# Side-chain requirements of a nanobody against a RapA2 cadherin-like domain

A surface made largely of loops rich in glycine, serine and threonine offers little hydrophobic area to bury, and its polar groups must find new partners when water is displaced. Such is the site considered here, on a RapA2 cadherin-like domain-containing protein from Pseudomonadota, where a polar loop lies beside a short helix and the tryptophan that ends the sequence shown.

Target sequence: MTVTITGTNDVPVIGGVASGAVTEDASAPNLSTGGALTIADVDAGQSSFAAQASTGGSNGYGSFTLAADGSWSYTADNSQAAIQQLATGQTISDSFTAVSSDGTASQVVTVTITQVKRSVTASRQCRPTERPARW

Starting nanobody (VHH) sequence: ELQLVESGGGLVQAGGSLTVSCAASGDTSNIGRMGWSRQAPGKERELVAEIARSGSTLYADTVKGRFTISRDNAKNTLYLQMNSLKPEDTAMYYCAYAVAYPGIPPEEHWGQGTQVTVSG

Here is the predicted structure of the unmutated complex.
Amino acid sequence: MTVTITGTNDVPVIGGVASGAVTEDASAPNLSTGGALTIADVDAGQSSFAAQASTGGSNGYGSFTLAADGSWSYTADNSQAAIQQLATGQTISDSFTAVSSDGTASQVVTVTITQVKRSVTASRQCRPTERPARW
Amino acid sequence: ELQLVESGGGLVQAGGSLTVSCAASGDTSNIGRMGWSRQAPGKERELVAEIARSGSTLYADTVKGRFTISRDNAKNTLYLQMNSLKPEDTAMYYCAYAVAYPGIPPEEHWGQGTQVTVSG
Repeated sequence: MTVTITGTNDVPVIGGVASGAVTEDASAPNLSTGGALTIADVDAGQSSFAAQASTGGSNGYGSFTLAADGSWSYTADNSQAAIQQLATGQTISDSFTAVSSDGTASQVVTVTITQVKRSVTASRQCRPTERPARW
Repeated sequence: ELQLVESGGGLVQAGGSLTVSCAASGDTSNIGRMGWSRQAPGKERELVAEIARSGSTLYADTVKGRFTISRDNAKNTLYLQMNSLKPEDTAMYYCAYAVAYPGIPPEEHWGQGTQVTVSG
């Protein structure tokens, strides 16, 4: 007697840090943040991510990286007009999709860029750009 | 390659309204944020408004409450409704789209501009 069982692969479970935040800093040429995703597969098979060496964020403000172990990073050029023109408390965002190495599970990772407070200082210092010089 | 064409500029009296638009053609599958910038004679180009893929918006202080940005993702078209126009709004208006490709940094694409002139 032969019993044939046709199964499907279980979808890996993704957890960890799927969000990040960056506060605009007028003195920094780049804004960056990062985090780590986790992945577990109940079948004891592959528990890794498809690596992404550089992926543009969904809105095009910056770029993400993702390592197979779930480590991710984000970097955005701070000179962009939209970043420089953020009002206190206003946010913009970027995202990318992390995918398991077998292609069956995914997680959106979102980074927000926020202006929290600008100091009122004498204009004798190097000032943040208040005019969009590039677009 | 992505190509952007602005239209809808023209002459309008102060207090009036005008809509400018920007149509994208070519590879439109990876468009991220879209935006409008303007350049008045003798001045540097400045950001006017941006709209994210989600629909979240960002406006320059000088246009808040008077201008409305919107996008039609099915037509890959960006709009700027300009109300209560002032002579200070006179400028060449440019659209710009950021494109987010896998494996490379984001790229910005610009249109050729459409002139808006506010008399009075």

All structures and binding effects described here are computed rather than measured. Residues are numbered sequentially along each chain, not by an antibody scheme. Each step edits the binder and compares the variant with the working design, the best sequence up to that point.

## Step 1: A96W

Binder A96, at the base of CDR3, rests against target W135. Carrying A96W, the binder is predicted to bind far worse than the working design. No reliable complex emerges, plausibly because a space that suits a methyl group cannot hold an indole.

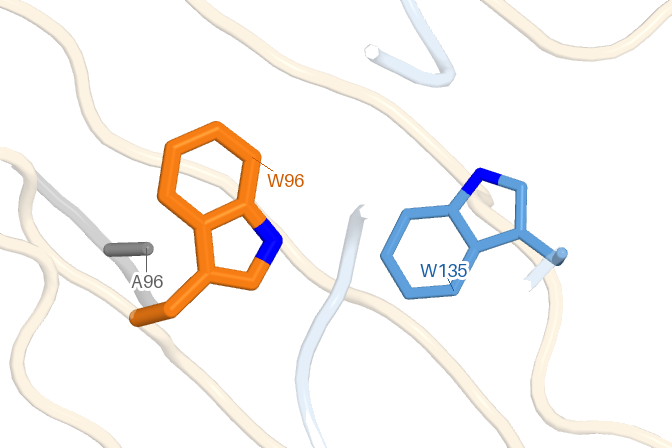
A96W beside target W135, with the old side chain in gray, the new one in orange and the target in blue. These views use one predicted model apiece and draw its polar contacts as dashes; the text counts only contacts that most of the models share.

## Step 2: E50W

In CDR2, binder E50 hydrogen-bonds to target Y61 and lies against W135. The prediction for E50W is sharply reduced binding, with no well-defined pose. Tryptophan cannot accept a hydrogen bond as a carboxylate does, and its bulk may also crowd the site.

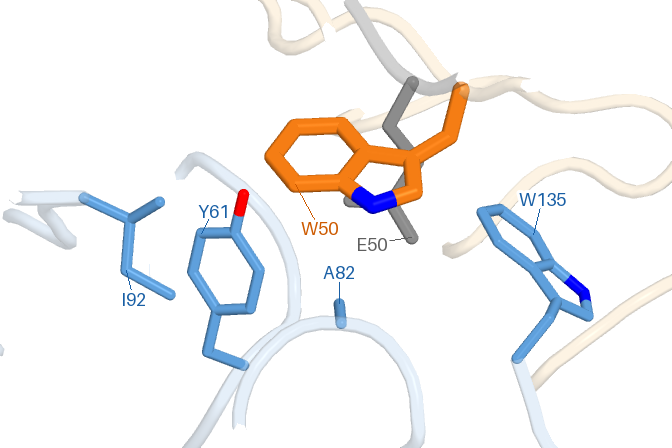
E50W with target Y61, A82, I92 and W135.

## Step 3: G32S+G35S+L58I

In CDR1, binder G32 grazes target S58 and N59, and G35 grazes target W135; in CDR2, L58 contacts target A82. The G32S+G35S+L58I variant is expected to be much looser than the working design. It cannot be placed with confidence. The glycines may leave no room for side chains, or a β-branched isoleucine may fit poorly, but these effects cannot be separated.

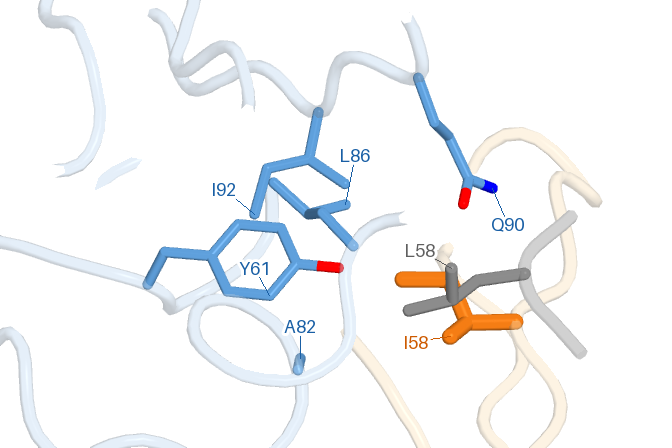
L58I with target Y61, A82, L86, Q90 and I92.

## Step 4: R33N

Binder R33, in CDR1, hydrogen-bonds to target Q80 and the backbone of N59 and G60, while lying along N59 and Y61. With R33N introduced, predicted affinity falls steeply. No dependable pose remains, and asparagine, although polar, is probably too short to span these partners.

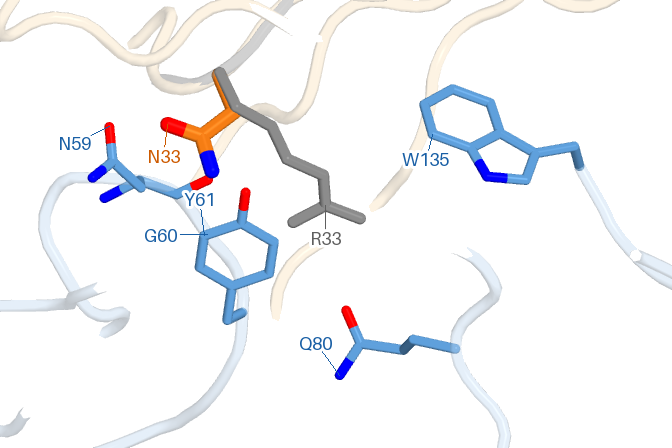
R33N, overlaid on the earlier pose, with target N59, G60, Y61, Q80 and W135.

## Step 5: R33K+P105A+E108A

This step alters R33 along with two CDR3 residues: P105, which skims target S54 and S63, and E108, which skims target W135. Carrying R33K+P105A+E108A, the binder is modelled as binding far worse, without a settled orientation. Lysine keeps the charge but lacks arginine's planar array of donors, a possible cause, although either alanine could contribute.

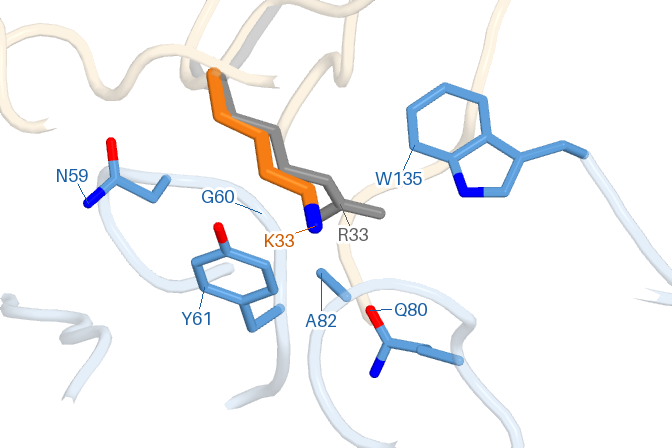
R33K, overlaid on the earlier pose, with target N59, G60, Y61, Q80 and W135.

## Step 6: A52L

Binder A52, in CDR2, only just reaches target N59. The predicted effect of A52L is enhanced binding, and the variant becomes the working design.

Leucine packs against target N59 and Y61, apparently filling space that alanine leaves open. Elsewhere, binder A100 meets target S58, binder I104 pairs its backbone with target G56, and binder E108 forms a salt bridge with target R134, while binder L58 leaves target A82. Part of the gain may therefore come from a resettling of the whole interface.

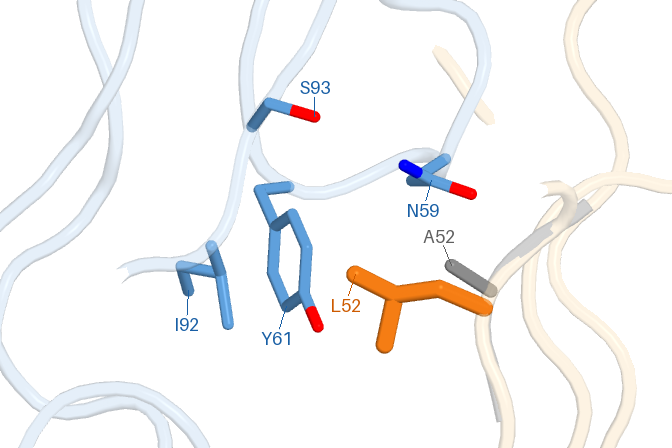
A52L with target N59, Y61, I92 and S93.

## Step 7: Y97E+G103Y+I104M

Within CDR3, Y97 lightly touches target W135, the G103 backbone hydrogen-bonds to target T55, and I104 pairs backbone to backbone with target S54 and G56. The Y97E+G103Y+I104M variant is computed to be far looser than the working design. No credible complex results. A new charge or added bulk may distort the loop, though no single edit can be blamed.

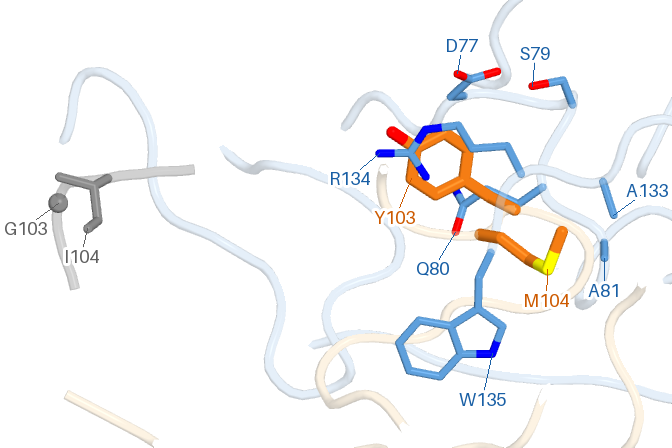
G103Y and I104M, overlaid on the earlier pose, with target D77, S79, Q80, A81, A133, R134 and W135.

## Step 8: R33V

Binder R33 now engages target W135, by packing and by a hydrogen bond to its backbone, as well as N59, G60, Y61 and Q80. With R33V introduced, computed affinity drops greatly and the pose becomes uncertain. Valine has no side-chain donors and, like asparagine, presumably lacks the necessary reach.

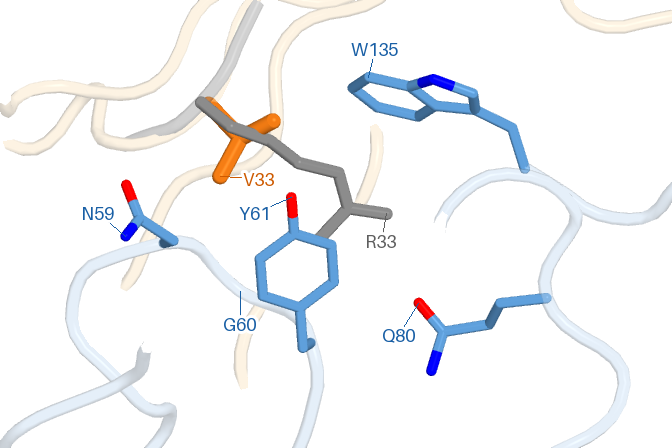
R33V, overlaid on the earlier pose, with target N59, G60, Y61, Q80 and W135.

## Step 9: G32H+R33M+A100F

Here R33 changes alongside binder G32, which brushes target S58 and N59, and binder A100, which sits against target S58. Carrying G32H+R33M+A100F, the binder is expected to bind far worse. The complex is poorly defined. Methionine offers length without arginine's hydrogen bonds, which may explain the loss, but the two new rings could also clash.

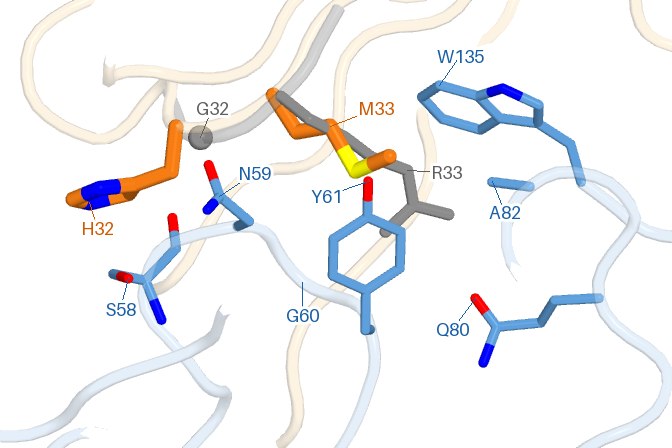
R33M and G32H, overlaid on the earlier pose, with target S58, N59, G60, Y61, Q80 and W135.

## Step 10: Y101H

Binder Y101, in CDR3, makes only glancing contact with target T55 and G56. The prediction for Y101H is essentially unchanged binding, and the working design keeps tyrosine. Histidine is equally peripheral, which probably explains the tolerance. The salt bridge from binder E108 to target R134 disappears without evident cost.

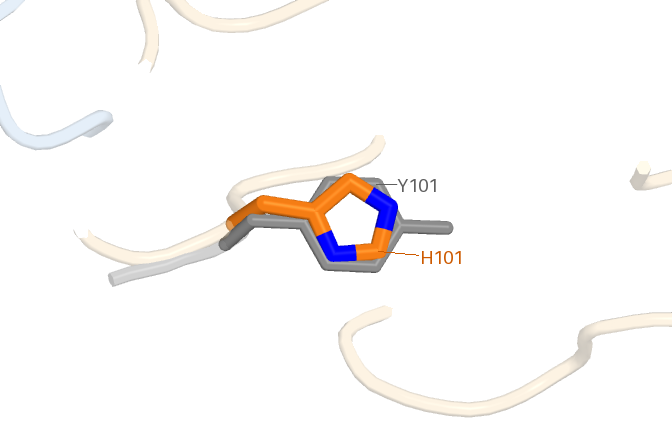
Y101H, with no target residue near enough to be drawn.

## Step 11: E50D

Binder E50 still hydrogen-bonds to target Y61. The E50D variant is predicted to be looser than the working design. Aspartate only grazes target Y61 and A82, and binder R33 loses its hydrogen bonds to target Q80 and the backbone of G60 and W135. Since the charge is conserved, glutamate's extra methylene seems to matter, both for reaching the tyrosine and perhaps for positioning R33.

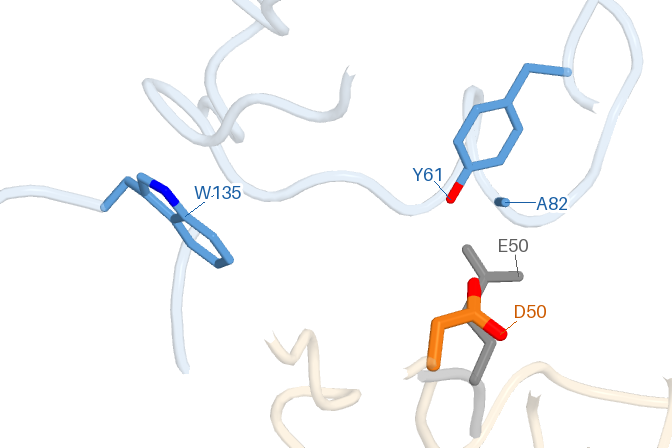
E50D with target Y61, A82 and W135.

## Step 12: V99T+Y101R+G103N

In CDR3, V99 has no persistent target contact, Y101 skims target T55 and G56, and the G103 backbone hydrogen-bonds to target T55. With V99T+Y101R+G103N introduced, predicted affinity rises, and all three edits enter the working design.

Binder N103 keeps the bond to target T55, packs against Q52, and adds hydrogen bonds to the backbone of A53 and S54. Binder T99 just reaches target G60, and R101 remains peripheral. The contacts suggest that a small amide suits this exposed backbone, but no variant isolates its contribution.

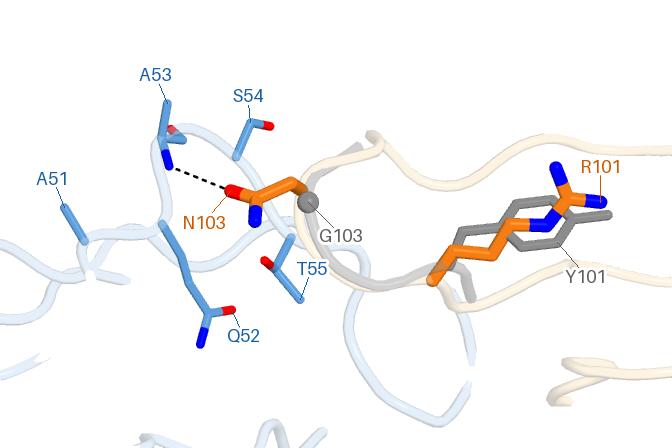
G103N and Y101R with target A51, Q52, A53, S54 and T55.

## Step 13: L58Q

Binder L58 now lies against target Q90. Carrying L58Q, the binder is computed to bind far worse than the working design, and no trustworthy pose is found. Target Y61, A82, L86 and I92 make the neighbourhood largely nonpolar, so an amide may shed water there without adequate compensation.

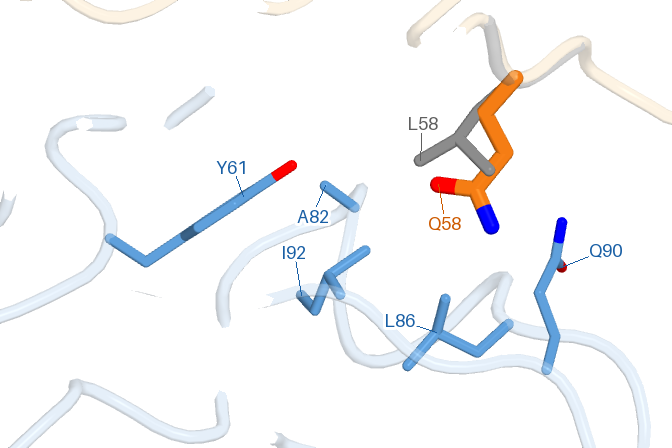
L58Q, overlaid on the earlier pose, with target Y61, A82, L86, Q90 and I92.

## Step 14: P102L

Binder P102, in CDR3, has only marginal contact with target T55. The predicted effect of P102L is stronger binding, and the edit is carried forward. Leucine packs against target Q52, while binder N103 gives up that contact and its backbone pairing with target S54. Leucine may cover the glutamine's methylenes better, or removing proline may relax the loop; the contacts alone do not explain the net gain.

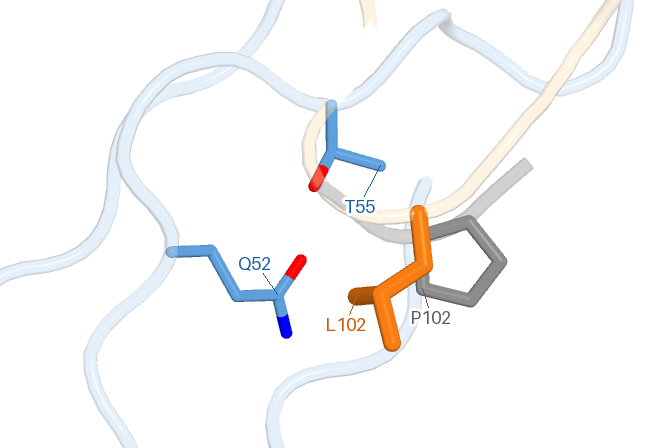
P102L with target Q52 and T55.

## Step 15: R33Y+I104Q+P106Q

Binder R33 holds its network around target N59, binder I104 pairs with the backbone of target S54 and G56, and binder P106 lies on target G56, G60 and G62. The R33Y+I104Q+P106Q variant is expected to be much looser. It has no convincing bound arrangement. Loss of arginine could suffice, given the single edits there, though the glutamines may also unsettle CDR3.

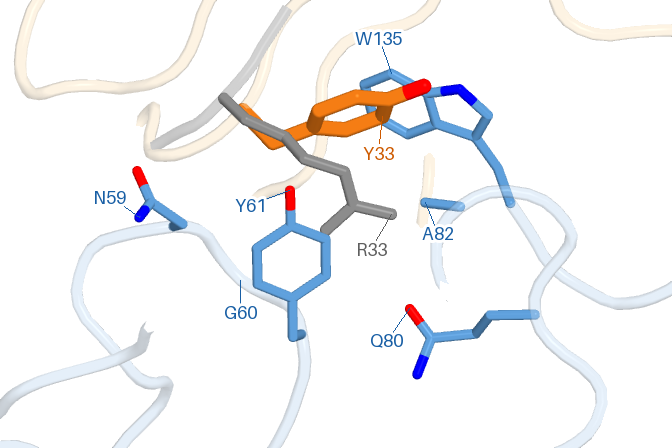
R33Y, overlaid on the earlier pose, with target N59, G60, Y61, Q80 and W135.

## Step 16: E108W

Binder E108 packs against target R134 and W135, forming a salt bridge with the former and a hydrogen bond to the backbone of the latter. With E108W introduced, modelled affinity falls sharply. Of these contacts, tryptophan retains only the packing against W135. Binder A98 also loses target W135, although binder N103 regains target Q52. The indole probably both crowds this corner and removes useful polar contact.

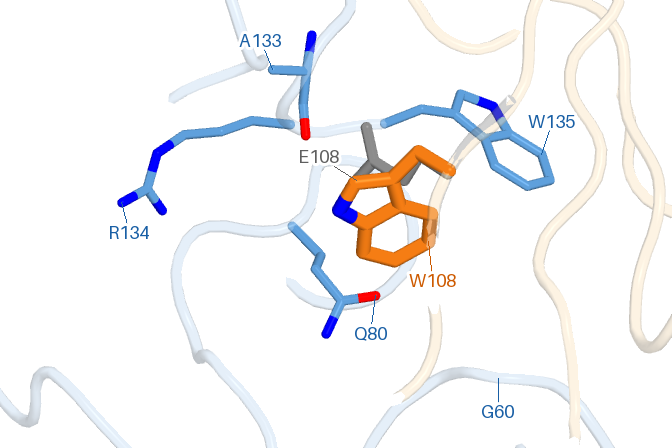
E108W with target G60, Q80, A133, R134 and W135.

## Step 17: E108Q

The same glutamate, still engaged with target R134 and W135, is exchanged for its neutral amide. Carrying E108Q, the binder is predicted to bind much like the working design, which retains E108. Glutamine loses the salt bridge but preserves the packing and the hydrogen bond to the target backbone. Set beside E108W, this suggests that size and hydrogen bonding matter more here than charge.

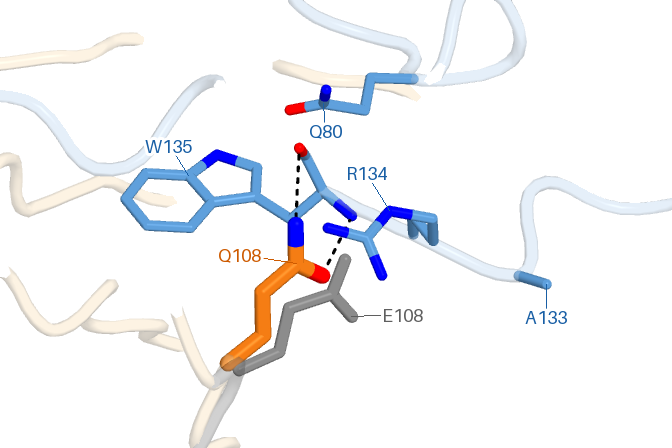
E108Q with target Q80, A133, R134 and W135.

## The resulting design

The best design overall carries A52L+V99T+Y101R+P102L+G103N. It is predicted to bind far better than the starting nanobody, and its interface is modelled with confidence.

Final sequence: ELQLVESGGGLVQAGGSLTVSCAASGDTSNIGRMGWSRQAPGKERELVAEILRSGSTLYADTVKGRFTISRDNAKNTLYLQMNSLKPEDTAMYYCAYATARLNIPPEEHWGQGTQVTVSG

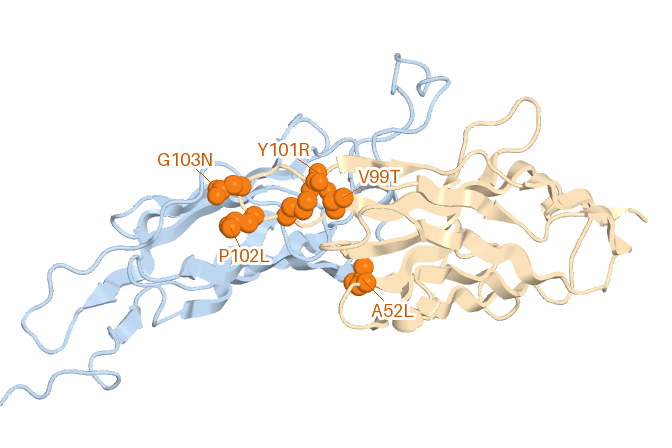
The whole final complex, with the target in pale blue, the binder in pale orange and side chains that differ from the start as orange spheres.

## What the target asks of a binder

The predictions favor a polar centre with precise reach. Binder R33 links target N59, G60, Y61, Q80 and W135, and every variant lacking it fares far worse, although only asparagine and valine are tested alone. Nearby, binder position 50 favors glutamate, which reaches target Y61, over either a shorter acid or a large aromatic.

Around this centre, the models favor moderate aliphatic side chains: leucine at binder position 52 against target N59 and Y61, at 58 against target Q90, and at 102 against target Q52. CDR3 meets the target's glycine-rich loop largely through backbone hydrogen bonds from R101, N103 and I104, with P106 lying on the glycines. The T99, R101 and N103 combination is favored as a set, while position 101 appears tolerant of substitution.

Near target W135, the predictions favor a small residue at binder position 96 and glutamate or glutamine at 108, where the salt bridge appears dispensable. They argue against tryptophan at binder positions 50, 96 and 108, against glutamine at 58, and against any of the tested replacements for R33.